# Antibody substitutions against a bacterial DUF4258 domain-containing protein

Target, DUF4258 domain-containing protein: MRTEERGPIREEEVFEAIQVGEVIESYEDDKPYPSILVYGRTAQGRPLHLVCAYAEEEDLAIVITAYEPDPLRWIGYRERR

Starting antibody Fv, numbered sequentially along each chain: VH: QVQLQHSGGGLEQPGGSLRISCAASGFTVGSLVDSWVRQAPGKGLQWVSTIFVLLGLIHYADSVRGRFTVSRDTSKNMVYLQMNSLRVEDTALYYCVKPQNGKIFWGQGTLVTVSS VL: DIQMTQSPATLSVSPGETVTLSCRASQSVYGRYAWYRHKAGQAPMILVSGISPRISGAPARFSGSGYGTEFTLTITSLQSEDFAVYYCLQFYSPRRTFGQGTKVEVK

A model of the two together, with the target as the first chain:
Amino acid sequence: MRTEERGPIREEEVFEAIQVGEVIESYEDDKPYPSILVYGRTAQGRPLHLVCAYAEEEDLAIVITAYEPDPLRWIGYRERR
Amino acid sequence: QVQLQHSGGGLEQPGGSLRISCAASGFTVGSLVDSWVRQAPGKGLQWVSTIFVLLGLIHYADSVRGRFTVSRDTSKNMVYLQMNSLRVEDTALYYCVKPQNGKIFWGQGTLVTVSS
Amino acid sequence: DIQMTQSPATLSVSPGETVTLSCRASQSVYGRYAWYRHKAGQAPMILVSGISPRISGAPARFSGSGYGTEFTLTITSLQSEDFAVYYCLQFYSPRRTFGQGTKVEVK
């Protein structure tokens, strides 16, 4: 079940999710950089997925997009149906 | 089997520099967050620094900011703490701390002693 | 910085007792807190995290409560290894902070 009342994702929510984020998928063949899918929750409990490009040489991940995962597509926000 | 192995501690004079490190093994996915925590003799635990790989964010306690630098070498699964302009109050047992799979792993600590 | 204030500073108890330790944050941490046990000569051990229902490897006798600014650690039936110093930590702010510690000692 998705919580529609929370509105657009705020920058602070992305940061909150990052602090507790865990990598749930890796896409090593993505170009120009490999990418990772990170799951975390905001302070208010909102589940977020963060798609990040990871530049290993620079030890840097850049958040490309953030979205609230659809529970119809994800089991426990970590496993694809 | 996850293990964190410290190295690099020792004795230094005030104003000197020292680099300590933490080698990680047994991690299936690289840690996105690494912390250093220290405990001075007779004192409680003190957070020193955290590096967030996402967005390249690094945060330091006020007592060390400008003097200590955290870095990582992900190809070697190493975390480093470069300590410059050392002070006597930096004397402590330094721990690296890494979360993985809902668990928090701590190294055994390395002793840094700063005295003249 | 978010201040974490623990009470009591020292607790003298007998083995087998049930005790509750307290921690207060200067602002809400939205459940982003943890409790650690620290025995001399060992690395700190995480016992409770506010964002996880269970910490793998943490004994079942440890339970935590709290979300906003008030947190407790309850230890049922104290064991010999539980006579140690306990710390709360907030990790809501990227500038993480520990409480000053509560020493649990044998009566």

All structures and all reported effects on binding come from computation, not experiment.

## Candidate 1

With heavy Val29→Phe / heavy Gly30→Pro / light Arg32→Phe / light Pro94→Arg, the modelled interaction gets much stronger. Heavy Val29 contacted only target Val23, whereas the larger Phe lies along the strand from Val23 to Ser26. Light residue 32 gives up hydrogen bonds to the backbone of target Glu16, Arg41 and Thr42, and now packs against Val20, Thr42 and Ala43. Heavy Pro30 and light Arg94 only graze the target. Broader aromatic packing plausibly drives the gain, though no substitution is isolated. This becomes the parent sequence.

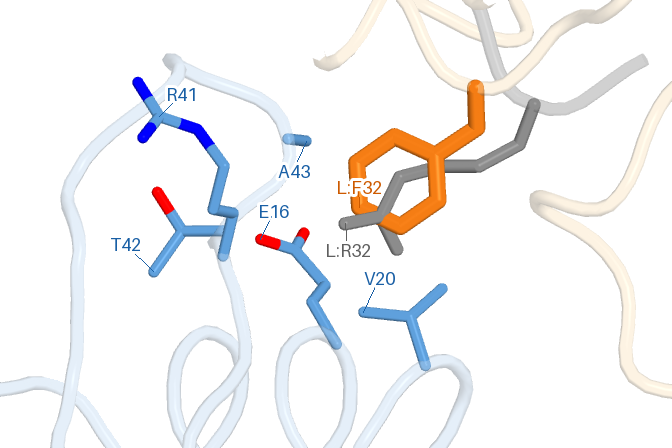
Light Arg32→Phe near target Glu16, Val20 and Arg41–Ala43, with the old side chain gray, the new one orange and target residues blue. Each close-up shows one of several predicted models, with close polar atoms joined by dashes; the text counts only contacts that most of the models share.

## Candidate 2

Heavy Asn101→Ile / light Ser93→Thr is predicted to be highly damaging. In CDR-H3, Ile101 loses a backbone hydrogen bond with target Glu22 and merely brushes it, Val23 and Arg78. Light residue 93 drifts from target Gln19, and neighbouring light Tyr92 loses its hydrogen bond there. A branched hydrocarbon may suit the charged surroundings poorly, but either substitution could be responsible.

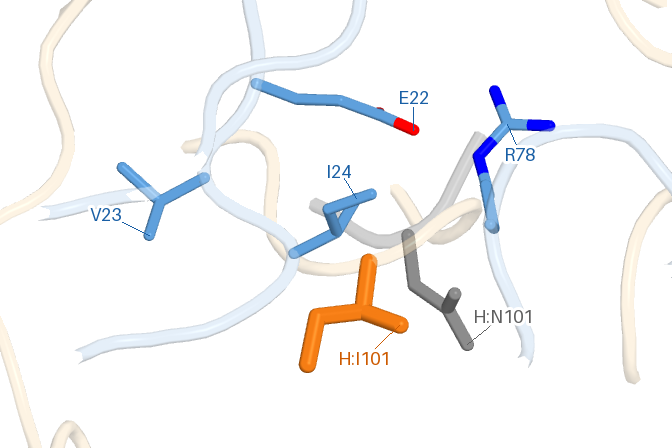
Heavy Asn101→Ile near target Glu22, Val23, Ile24 and Arg78.

## Candidate 3

Heavy Gln100→Arg / light Phe32→Trp is expected to hurt greatly. No reliable binding pose emerges. Heavy Gln100 had only skimmed target Glu22, while light Phe32 sat against Val20, Thr42 and Ala43, where the larger indole may not fit.

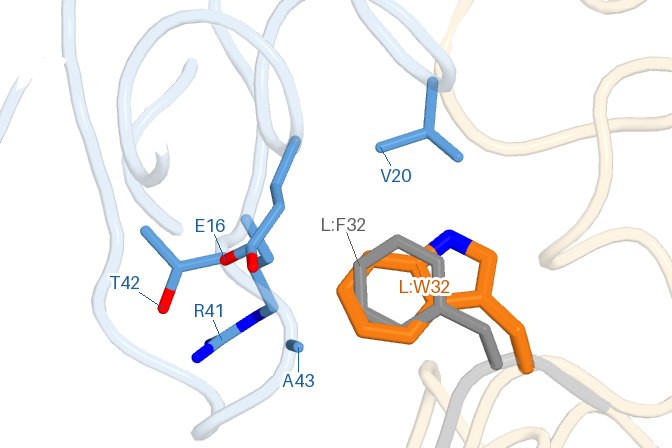
Light Phe32→Trp near target Glu16, Val20 and Arg41–Ala43.

## Candidate 4

The candidate carrying light Tyr30→Arg / light Gly31→Glu / light Ile51→Leu / light Ser93→Lys is expected to be a far weaker binder. Its placement is too uncertain to assign contacts. In the parent sequence, light Tyr30 and Gly31 face target Ala43, and light Ile51 packs against Val20, so new charges beside this nonpolar patch may be unfavourable.

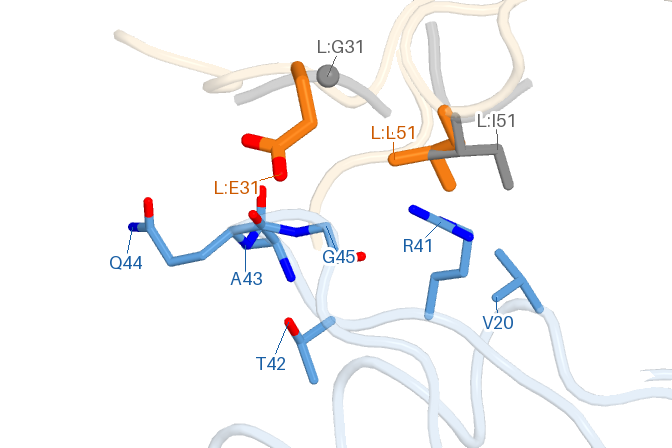
Light Ile51→Leu / light Gly31→Glu, overlaid on the parent pose, near target Val20 and Arg41–Gly45.

## Candidate 5

Heavy Val53→Asn / heavy Gln100→His / heavy Asn101→Trp / light Ile51→Asp makes the modelled interaction much weaker. Again the complex cannot be placed reliably. Light Asp51 replaces a hydrophobic partner of target Val20 with a charge, and heavy Trp101 adds bulk near Glu22; either might disrupt the fit.

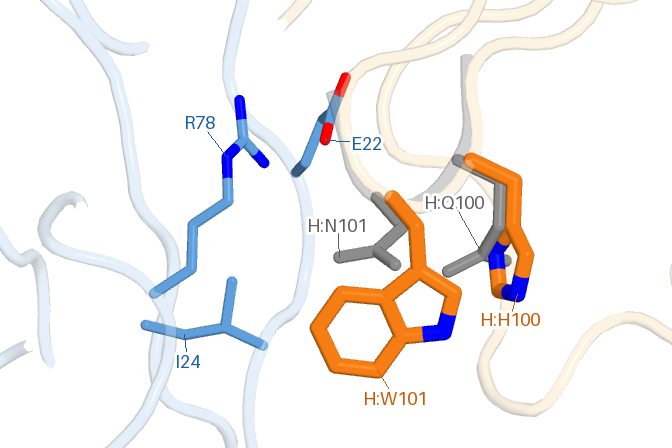
Heavy Asn101→Trp / heavy Gln100→His, overlaid on the parent pose, near target Glu22, Ile24 and Arg78.

## Candidate 6

Heavy Gly102→Leu / light Phe32→Leu / light Ile51→Phe / light Tyr92→Trp is expected to hurt. Light residues 32 and 51 both leave target Val20, although heavy Leu102 now reaches it. Light residues 51 and 92 lose backbone hydrogen bonds with target Arg41 and Gln19, respectively, and heavy Phe29 slips off Ile24 and Glu25. The new packing apparently fails to compensate.

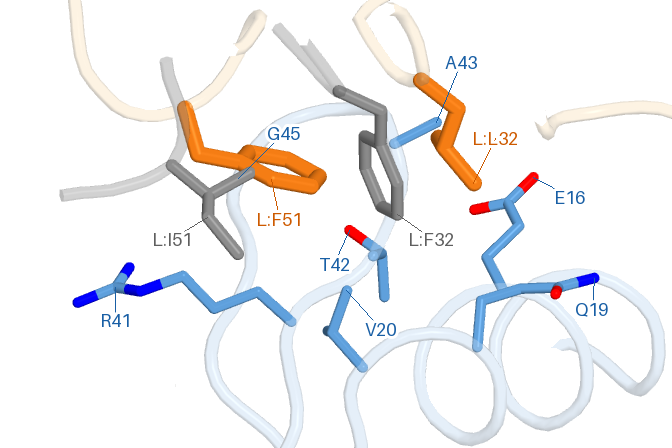
Light Phe32→Leu / light Ile51→Phe near target Glu16, Gln19, Val20 and Arg41–Ala43.

## Candidate 7

Heavy Phe52→Tyr / heavy Gly56→Asn is predicted to be advantageous. In CDR-H2, Tyr52 keeps the ring against target Gln19, while Asn56 makes slight contact with Leu60, which Gly did not. Both add polar groups without removing hydrophobic side chains, but the small contact changes do not clearly explain the gain. Both pass into the parent sequence.

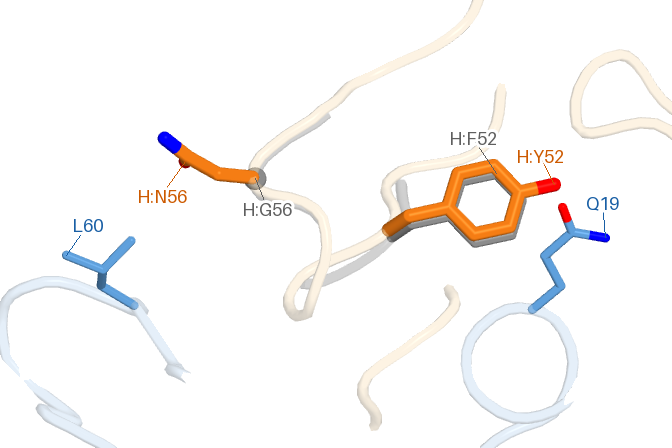
Heavy Phe52→Tyr / heavy Gly56→Asn near target Gln19 and Leu60.

## Candidate 8

The modelled interaction gets much weaker with heavy Val53→Leu / heavy Lys103→Tyr. Heavy Leu53 packs against target Tyr54, Leu60 and Ala61, more closely than Val did. However, heavy Leu32 loses target Ile36, heavy Leu54 loses Val38, and heavy Arg72 loses its salt bridge with Asp59. Heavy Tyr103 also removes a positive charge near target Glu22. The local gain seems to come at the expense of established contacts.

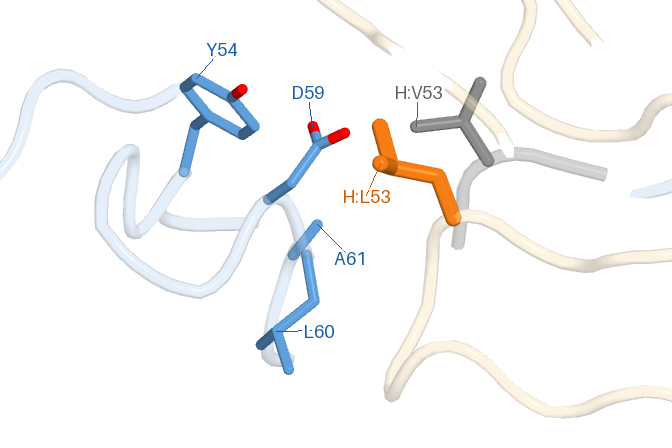
Heavy Val53→Leu near target Tyr54, Asp59, Leu60 and Ala61.

## Candidate 9

Light Phe32→Trp / light Ser93→Thr is predicted to be severely damaging. As in candidate 3, Trp32 comes without a dependable pose, consistent with crowding near target Val20. Thr93 also appeared in candidate 2, however, so the cause remains ambiguous.

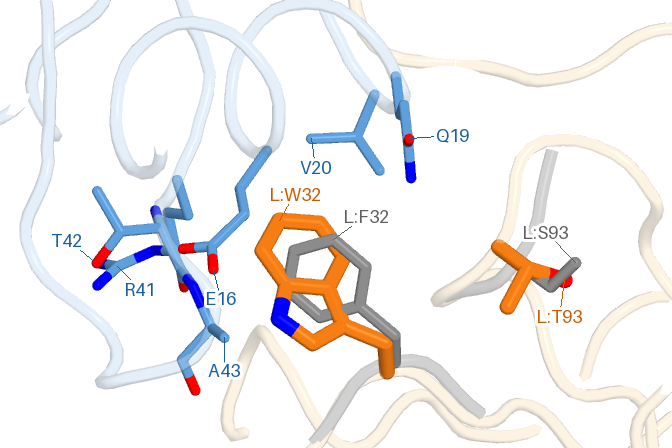
Light Phe32→Trp / light Ser93→Thr, overlaid on the parent pose, near target Glu16, Gln19, Val20 and Arg41–Ala43.

## Candidate 10

Heavy Gly102→Tyr / light Phe91→Ser is expected to give a much weaker binder. Heavy Tyr102 hydrogen-bonds to target Glu22 and Arg78, but small, polar light Ser91 abandons Val20. Heavy Leu32 also comes away from target Ile36 and Val38. The lost hydrophobic packing probably outweighs the polar gains.

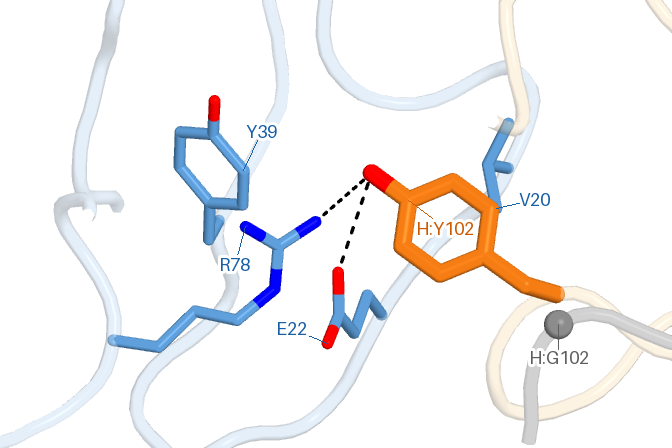
Heavy Gly102→Tyr near target Val20, Glu22, Tyr39 and Arg78, with the parent overlaid on the new pose.

## Candidate 11

Heavy Asn101→Gln / light Arg96→Gln is expected to help. Heavy residue 101 loses its backbone hydrogen bond with target Glu22, and light residue 96 loses its bond to the Gln19 backbone, while heavy Pro99 gains packing against Glu22. These contacts hardly explain the improvement, but they suggest that the bond also lost in candidate 2 is dispensable. The parent sequence takes both substitutions.

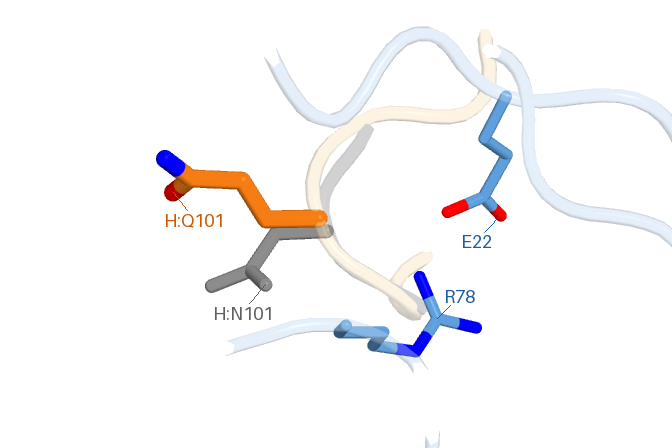
Heavy Asn101→Gln near target Glu22 and Arg78.

## Candidate 12

With heavy Phe29→Lys / heavy Gln100→Val / heavy Gly102→Gln / light Phe32→Tyr, the modelled interaction weakens sharply. Heavy Lys29 hydrogen-bonds to the backbone of target Val23 and Ile24 but packs only against Val23. Light Tyr32 keeps its packing and adds bonds to the target backbone, while heavy Gln102 turns to Arg78. The extra hydrogen bonds may not repay the cost of shedding water and losing the heavy Phe29 ring.

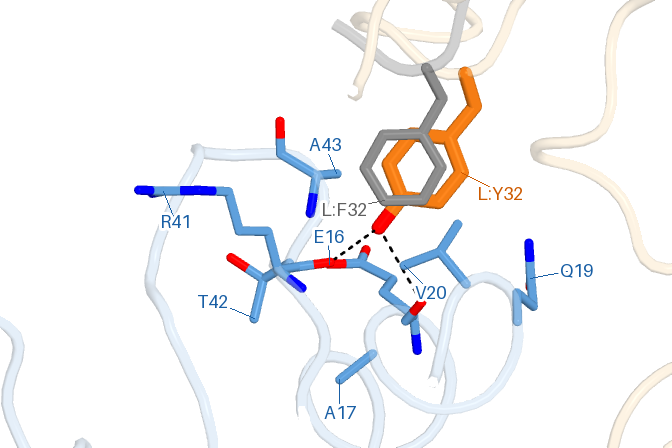
Light Phe32→Tyr near target Glu16, Gln19, Val20 and Arg41–Ala43.

## Candidate 13

Heavy Leu55→Lys / light Phe32→Val / light Ile51→Tyr / light Phe91→Met is expected to hurt badly. The pose shifts, and heavy residue 55 trades packing on target Phe15 and Ile18 for a salt bridge with Glu11. Light Val32 and Met91 both lose target Val20, though light Tyr51 retains it. Thinner coverage of these nonpolar residues is a likely cause.

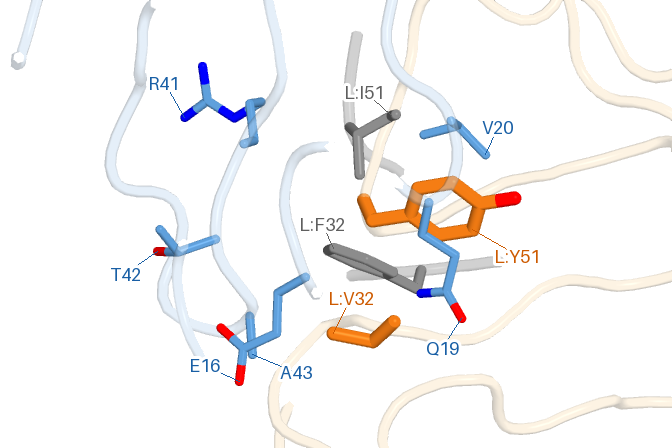
Light Phe32→Val / light Ile51→Tyr near target Glu16, Gln19, Val20 and Arg41–Ala43.

## Candidate 14

Heavy Gln100→Val / light Arg94→Pro is predicted to be damaging. In this parent sequence, light Arg94 hydrogen-bonds to target Gln19; Pro packs against Phe15 and Gln19 but has no donor. Heavy Val100 makes no lasting contact, and adjacent heavy Pro99 leaves target Glu22. Either loss could matter.

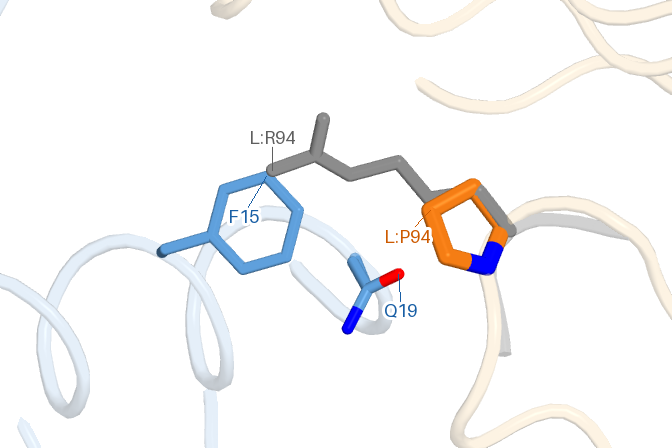
Light Arg94→Pro near target Phe15 and Gln19.

## Candidate 15

A weaker binder is expected from heavy Pro99→Asn / light Gly31→Asn / light Pro53→Ser / light Arg94→Pro. Heavy residue 99 exchanges packing on target Glu22 for a bond to the Gln19 backbone, and light residues 31 and 53 remain peripheral. Light Pro94 again forfeits the hydrogen bond to target Gln19, which may contribute, as may heavy Phe29 losing Ile24 and Glu25.

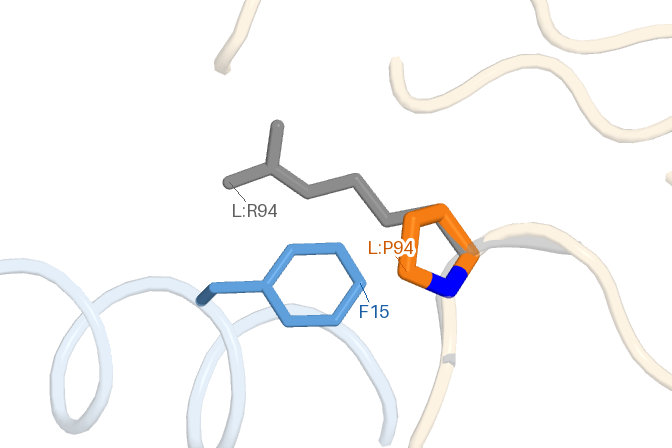
Light Arg94→Pro near target Phe15, with the parent overlaid on the new pose.

## Candidate 16

Heavy Tyr52→Phe / light Tyr30→Phe / light Tyr92→Lys / light Arg94→Gln makes the modelled interaction far weaker. Both Phe rings keep their predecessors' packing, and light Lys92 forms salt bridges with target Glu12 and Glu16. Yet light residues 92 and 94 lose their hydrogen bonds with target Gln19, and heavy Phe29 releases Ile24–Ser26. Charge pairing appears insufficient to offset these losses.

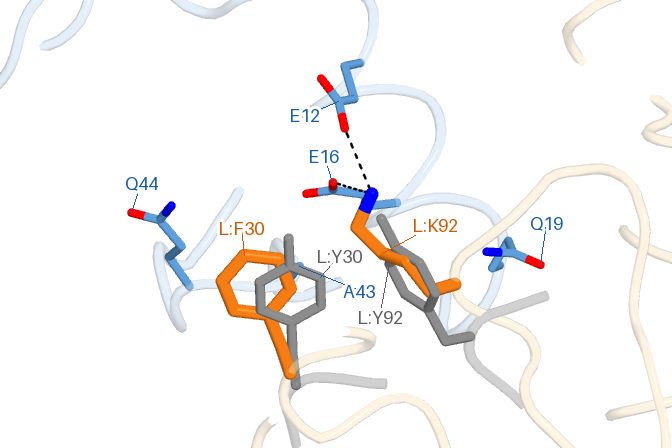
Light Tyr92→Lys / light Tyr30→Phe near target Glu12, Glu16, Gln19, Ala43 and Gln44.

## Candidate 17

Heavy Pro30→Tyr / light Phe32→Ile is expected to hurt. Heavy Tyr30 keeps target Tyr54 and adds Val23, but light Ile32 retains only Ala43, losing Val20 and Thr42. As with Leu and Val, the aliphatic side chain seems unable to span the surface that Phe covers.

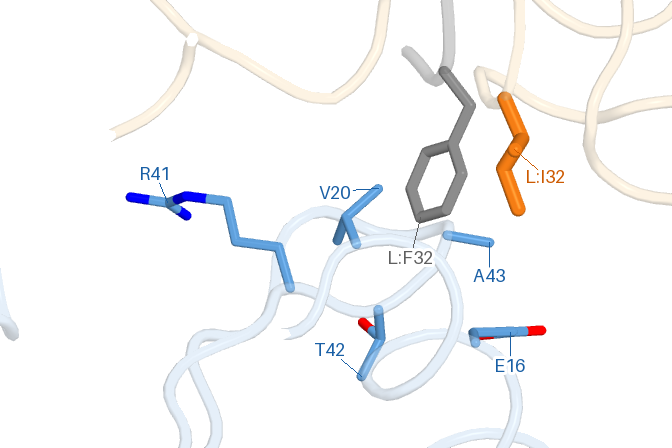
Light Phe32→Ile near target Glu16, Val20 and Arg41–Ala43.

## What the predictions favor

Candidate 11, which also carries the substitutions of candidates 1 and 7, is the best overall. It is predicted to bind far more strongly than the starting antibody, with a confidently modelled interface.

Final sequence: VH: QVQLQHSGGGLEQPGGSLRISCAASGFTFPSLVDSWVRQAPGKGLQWVSTIYVLLNLIHYADSVRGRFTVSRDTSKNMVYLQMNSLRVEDTALYYCVKPQQGKIFWGQGTLVTVSS VL: DIQMTQSPATLSVSPGETVTLSCRASQSVYGFYAWYRHKAGQAPMILVSGISPRISGAPARFSGSGYGTEFTLTITSLQSEDFAVYYCLQFYSRRQTFGQGTKVEVK

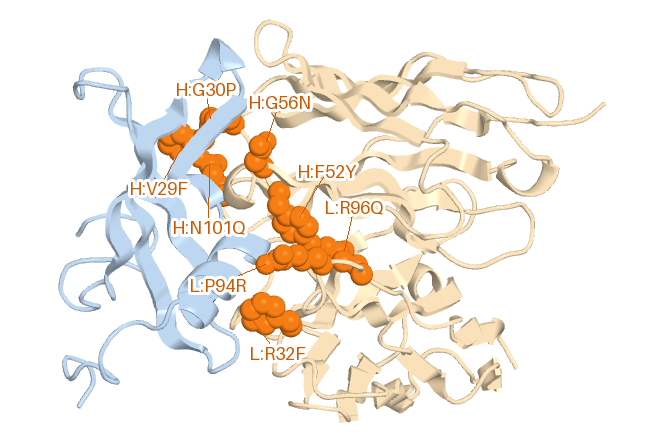
The final complex, with the target pale blue, the antibody pale orange and side chains that differ from the start as orange spheres.

The predictions favor hydrophobic coverage from both chains, though every preference is inferred from combined substitutions. Heavy Phe29 lays a ring along target Val23–Ser26, and heavy Leu32, Leu54 and Leu55 cover the nonpolar surface that includes Phe15, Ile18, Ile36 and Val38. Light Phe32, Ile51 and Phe91 surround target Val20, with light Tyr30 against Ala43 and Gln44.

Polar partners complete the interface: light Tyr92 and Arg94 hydrogen-bond with target Gln19, beside the ring of heavy Tyr52, and heavy Arg72 pairs with Asp59. Near target Glu22, the predictions favor keeping heavy Pro99, polar Gln100 and Gln101, and small Gly102.

They argue against Trp or aliphatic residues at light position 32, extra bulk at heavy position 102, and trading established hydrophobic packing for new hydrogen bonds or salt bridges.